Target, a DUF1330 domain-containing protein: MSANSETKKFYALNMFDVVDLEKYLAYFSRLPEAAPQYGGRMVAFGRFRDNVAGDLAPRQVLFLVEWESEEAFNSFRDDPELADLHPLRESGTASYIWQTFDGSDMSNPADVSLDDVLAVLKP

Starting nanobody, numbered sequentially along its chain: QVQLQESGGGLVQPGSSLRLSCAASGFTFDEFAMHWVRQAPGKGPEWVSSILGSGSYTNYATSVKGRFSISRDNPSKTLYLQMNSLRPEDSAVYYCAAVGIGFDDQGLWAKFYRGQGTQVTVSS

Co-folded model of the target and the binder:
């Protein structure tokens, strides 16, 4: 079984420390306008609270972005008009994790099915 | 109460100059990155220029580089856009926008504000 195509998404997980807030802001401040143009939706932006379990050293910030597809994410990342912002993100942050996942939007319970969940978990 | 109020738009001929202003109130102006964004009828928003809170870093869209100049006056809480050598394709509603992030005892904060816009029309 495969996930419903309407809920199928591509998630980009960002976790990092901020070492130069102004440089990171130069990057971040463009995202509310730029990300939607590529089918991106800023899902969550949060500060580390506690390590409940696991061995991964914590980062200060969580930033989760949902993209319509991997192609959408790549188009955002590789846009020449945004190219000067990635060095600012890199120099403004440390211990940066940027990982991607195939997934499903589960924010509307009426649209979530067991099949969607199982499709994500299949090898 | 946060306010961003643009002014200085108008109808001009190609090759003319205009200076846009954005008066800000209700937030700590020097902590926010400021932007100009424009939107022409039937098109999506287009980023034009950015300036960081210190005023020392600026950047421009390739379509306006060399013709437009962004500046800010933090004491008067005012953002500016000097637009030179205007072209018909510069016609749009111009919005100022403010984006800030930071950390305090209550956690991480992020705030986004946008003004109502000012119309610029370049027509012969």

All structures and binding effects described here are computed estimates that have not been tested by experiment.

## Step 1: A33 and I101

Would the binder edits A33->M and I101->M be worth keeping?

Result: No, predicted binding declines sharply, and the starting design remains the reference for comparison. There, A33 rests against target L25, while I101 sits among target helix residues L21, Y24, L25 and F28. Methionine is hydrophobic too, but its length may fit these sites poorly. The variant has no reliable modelled pose, and neither edit can be blamed alone.

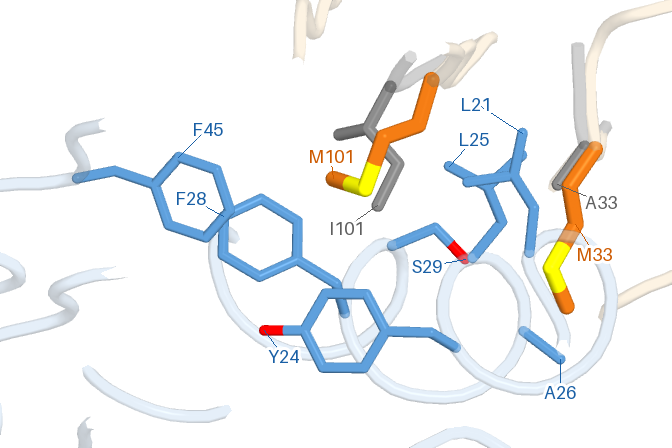
A33->M and I101->M near target L21, Y24, L25 and F28, with old side chains gray, new ones orange and target residues blue. Throughout, dashed lines are the polar contacts of just the one model drawn; only those that persist from model to model count as bonds in the text.

## Step 2: L108 and F112

How do L108->F and F112->Y look for binding?

Result: Poor; predicted binding deteriorates greatly. In the reference, L108 lies on target strand residues F45 and G46, and F112 meets target F28 and P32. A bulky ring or an added hydroxyl may disturb these nonpolar contacts, but the variant cannot be placed with confidence.

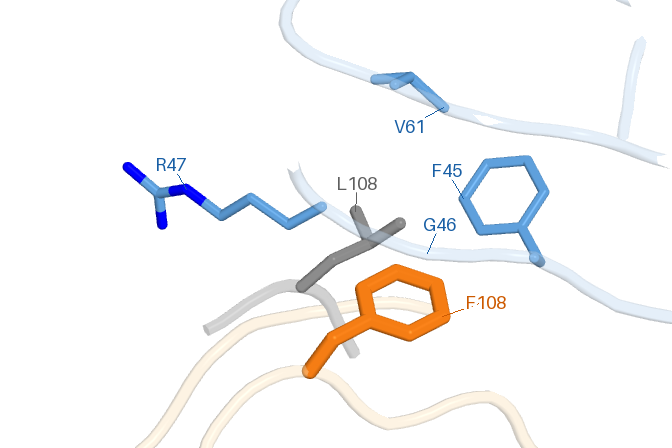
L108->F beside target F45, G46, R47 and V61.

## Step 3: A33 and L108

Can a variant with A33->I and L108->F out-bind the reference?

Result: No, it is predicted to fall far short. Both edits enlarge side chains that already touch the target, at L25 and at F45 and G46 respectively. Crowding is plausible, though there is no dependable pose to confirm it.

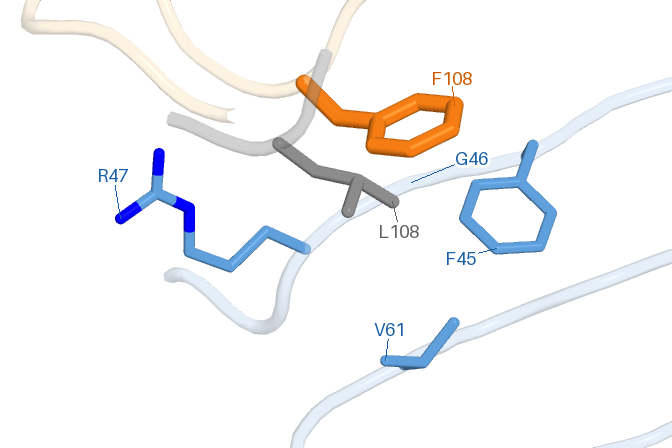
L108->F with target F45, G46, R47 and V61.

## Step 4: I101 and G107

Up, down, or flat: binding after I101->Q and G107->S?

Result: Far down, in the prediction. Glutamine brings a polar amide to the position facing the target's hydrophobic L21, Y24, L25 and F28, where burying it could be costly. Serine replaces a flexible glycine that only grazes target R47. The new contacts are uncertain, and either edit could contribute.

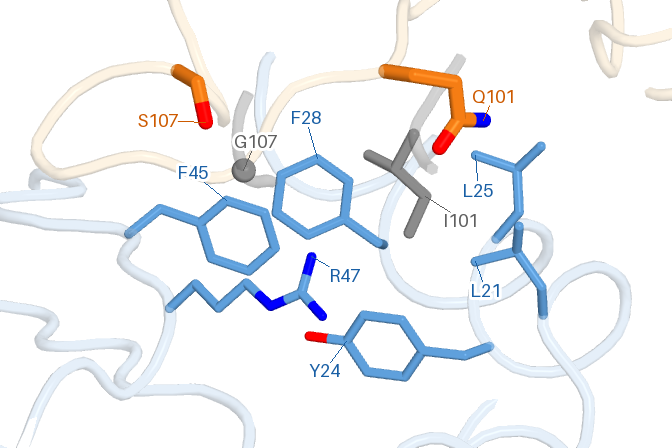
I101->Q and G107->S, overlaid on the reference pose, near target L21, Y24, F28 and R47.

## Step 5: I101 and G102

How do I101->L and G102->L alter the way the binder recognises the target?

Result: Predicted recognition improves, and both edits enter the reference. L101 keeps isoleucine's contacts with target L21, Y24, L25 and F28 and also reaches F45. G102 only brushes target L21, and L102 makes no lasting contact. Elsewhere, binder W47, F103 and L108 gain contacts with target E33, L21 and V61 respectively. Leucine branches farther from the backbone than isoleucine and may fill the site at 101 better, although that edit is not tested alone.

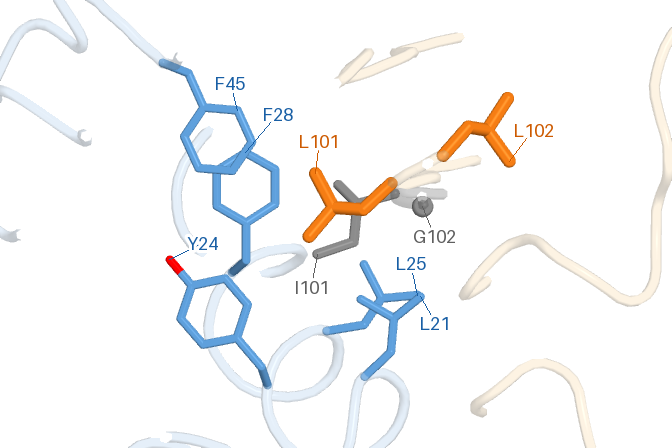
I101->L and G102->L with target L21, Y24, L25, F28 and F45.

## Step 6: L52 and F103

What do L52->I and F103->Y do to affinity for the target?

Result: They greatly reduce predicted affinity. In the reference, L52 lies against target E22 and A26, and F103 against target V18 and L21. Both edits are chemically modest, yet no convincing pose emerges. The shifted branch may fit the helix badly, or the hydroxyl may be unwelcome among nonpolar neighbours.

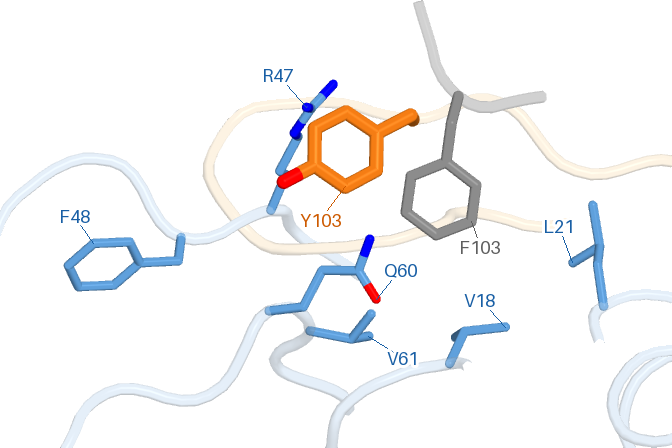
F103->Y, overlaid on the reference pose, near target V18, L21, R47 and V61.

## Step 7: L52 and Y57

If L52->Y and Y57->V were adopted, would they be worth keeping?

Result: No, modelled binding declines steeply. Tyrosine adds bulk where L52 already meets target E22 and A26. Valine is probably too short to span target A26, L85 and L88 as the Y57 ring does. Both explanations are inferences, since the variant's placement is unresolved.

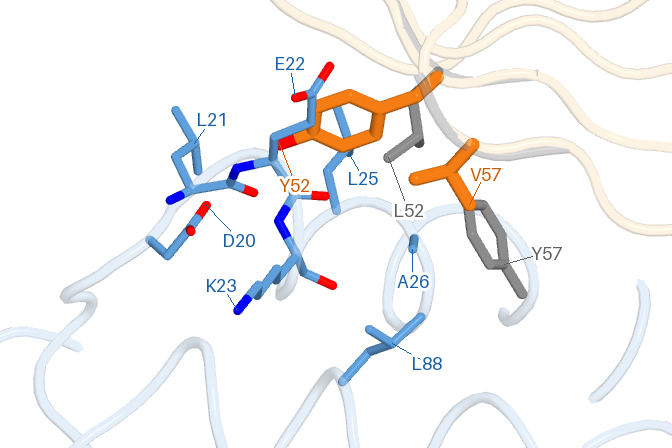
L52->Y and Y57->V, overlaid on the reference pose, near target E22, L25, A26 and L88.

## Step 8: G53 and L108

How does the pairing of G53->V and L108->M look for binding?

Result: Poor; predicted binding weakens. V53 presses against target E22, which glycine scarcely reaches. M108 keeps leucine's contacts with target F45 and V61 and adds R47. These contacts do not explain the decline, a reminder that touching more of the target need not mean fitting it better.

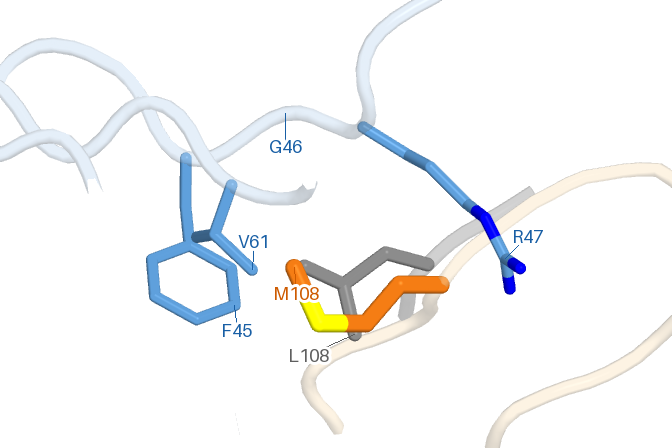
L108->M beside target F45, G46, R47 and V61.

## Step 9: A33 and F112

Can the variant carrying A33->I and F112->Y out-bind the reference?

Result: No, its computed binding falls far short. The edits add bulk beside target L25 and a hydroxyl near target F28 and P32, and no trustworthy pose results. Each also appears in an earlier poor variant, which casts suspicion on both without isolating either.

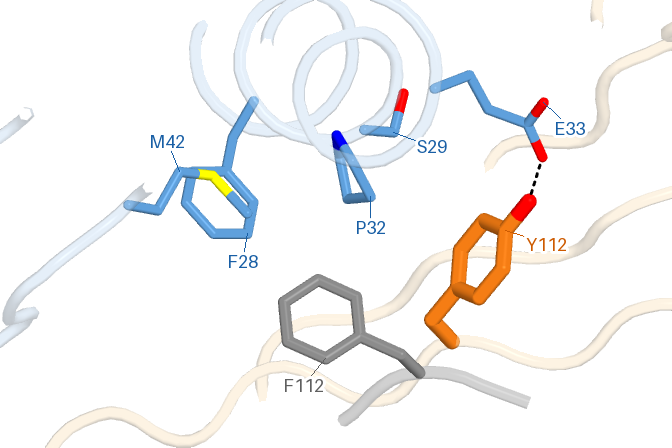
F112->Y near target F28, P32, E33 and M42.

## Step 10: G53

Is binding up, down, or flat after G53->P?

Result: Up, by prediction, and P53 joins the reference. Glycine only skims target E22, whereas proline rests on both E22 and L25. This lone edit earns the credit. Its ring adds a compact nonpolar surface and restricts the backbone, which may steady the binder's CDR2 loop against the helix.

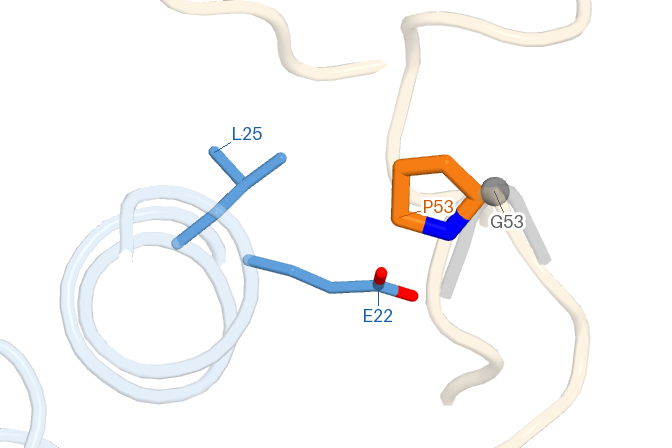
G53->P beside target E22 and L25.

## Step 11: F103 and A110

How do F103->L and A110->L alter recognition of the target?

Result: Modelled recognition worsens greatly. F103 contacts target L21 and V61, but L103 meets R47 instead. L110 touches target F28 just as alanine does, so its bulk wins no new partner. Binder Y57 also loses its hydrogen bond to target D84. Losing the aromatic ring's hydrophobic contacts is a plausible cause, though L110 may share the blame.

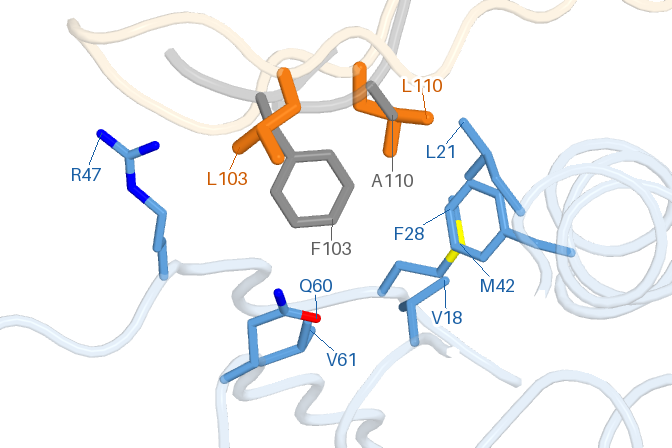
F103->L and A110->L with target L21, F28, R47 and V61.

## Step 12: D105 and L108

What happens to affinity with D105->G and L108->I?

Result: Expected affinity drops. D105 lies at the fringe of target R47, and glycine makes no stable contact. I108 retains target F45 but loses G46. Binder Y57 and F103 also lose their contacts with target L85 and L21 respectively. Looser packing, or the removal of a negative charge near the arginine, may be responsible.

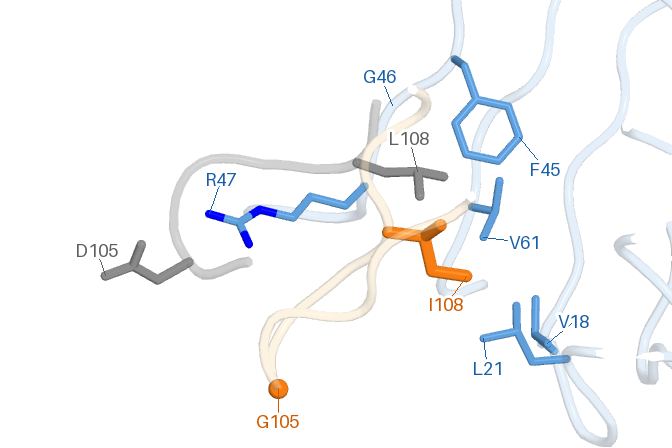
D105->G and L108->I near target F45, G46, R47 and V61.

## Step 13: G100 and D104

Would G100->Y and D104->E be worth adopting?

Result: No, predicted binding is far weaker. G100 makes only glancing contact with target L25, but there may be no room for a ring. D104 hydrogen-bonds to target R47 through backbone, so a longer acid offers no obvious gain. The variant's pose is too uncertain to settle the cause.

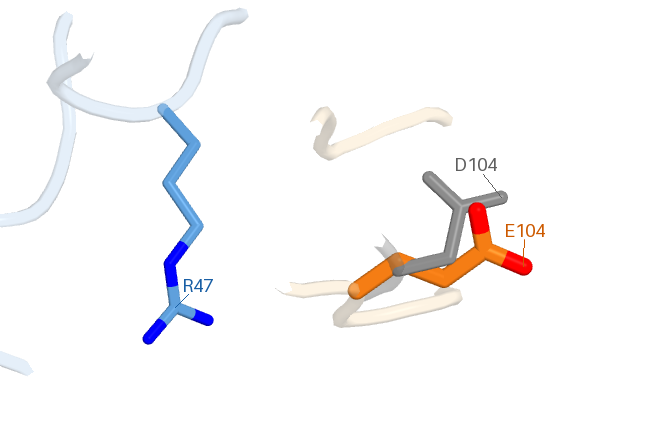
D104->E beside target R47.

## Step 14: Y57

How does Y57->R look for binding?

Result: Poor; computed binding deteriorates. Y57 lies across target A26, L85 and L88 and hydrogen-bonds to D84. Arginine forms a salt bridge with D84 and keeps L88, but gives up A26 and L85. Binder F103 also trades target L21 for R47. The charge pair apparently does not repay the lost ring contacts.

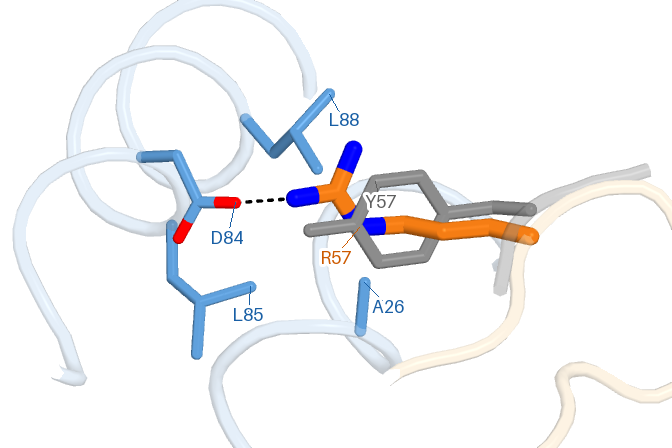
Y57->R with target A26, D84, L85 and L88.

## Step 15: A33

Can the A33->L variant out-bind the reference?

Result: No, it is predicted to trail by a wide margin. Alanine's methyl group fits against target L25, while the leucine variant finds no reliable pose. Here the edit stands alone, suggesting a tight space. That also fits the poor variants carrying methionine or isoleucine at this position.

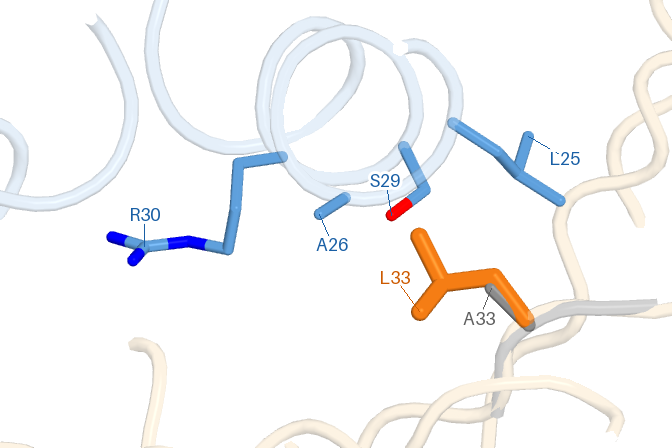
A33->L, overlaid on the reference pose, near target L25, A26, S29 and R30.

## Step 16: D104 and F112

Up, down, or flat: binding after D104->L and F112->V?

Result: Steeply down, as modelled. The backbone hydrogen bond between D104 and target R47 disappears, leaving L104 only marginally in contact. V112 still meets target P32, as F112 does. Farther off, binder P53 loses its contact with target E22, binder S54 its backbone hydrogen bond to E22, and binder Y57 its hydrogen bond to target D84. The pair may therefore shift how the whole binder sits.

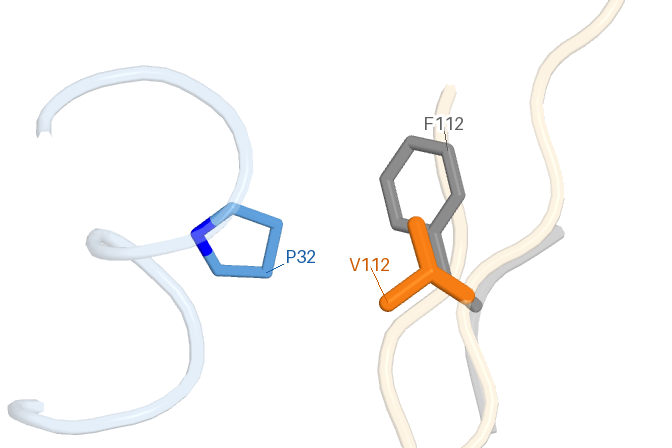
F112->V beside target P32.

## Step 17: L102 and G107

How do L102->G and G107->Q change the binder's recognition of the target?

Result: Predicted recognition improves, and both edits are kept. L102 has no stable partner, and the restored glycine merely brushes target L21. Q107, like G107, hardly reaches target R47. The gains lie elsewhere: binder F103 now rests on target R47, binder D105 makes a backbone hydrogen bond with it, and binder F112 reaches target M42. The edits may act indirectly by reshaping the CDR3 loop, but their shares cannot be separated.

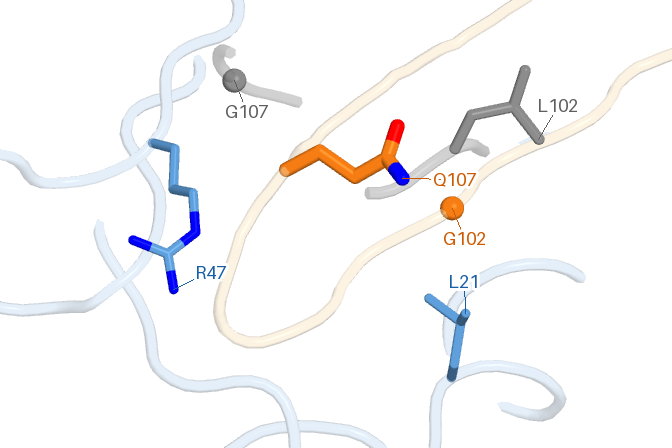
L102->G and G107->Q near target L21 and R47, with the earlier binder overlaid on the new pose.

## What the predictions favor

The best design carries G53->P, I101->L and G107->Q, and is predicted to bind far better than the start, with a confidently modelled interface.

Its sequence: QVQLQESGGGLVQPGSSLRLSCAASGFTFDEFAMHWVRQAPGKGPEWVSSILPSGSYTNYATSVKGRFSISRDNPSKTLYLQMNSLRPEDSAVYYCAAVGLGFDDQQLWAKFYRGQGTQVTVSS

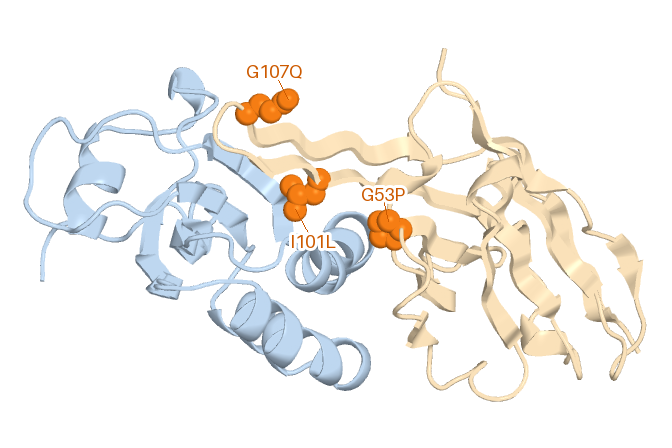
The whole final complex, with the target pale blue, the binder pale orange and side chains that differ from the start as orange spheres.

The predictions favor a hydrophobic CDR3 spanning the target's helix and strands. Binder L101 sits among target L21, Y24, F28 and F45, and binder L108 lies along target F45, G46 and R47. Phenylalanine is favored at binder 103, against target V18, R47, Q60 and V61, and at binder 112, against target F28, P32 and M42. Binder D104 and D105 add backbone hydrogen bonds with target R47, perhaps helped by the loop's G102 and Q107.

Along the target helix from E22 to A26, the favored binder has a small alanine at 33, leucine at 52 and proline at 53, with tyrosine at 57 bridging to target L85 and L88. Binder H35, S54 and T62, never varied here, hydrogen-bond to target S29, E22 and E81 respectively.

The clearest things to avoid are extra bulk at binder 33 and trading the Y57 ring for arginine's salt bridge. On the weaker evidence of paired edits, the predictions also disfavor a polar residue at 101 and replacements for L52, F103, D104, L108 or F112, even chemically similar ones.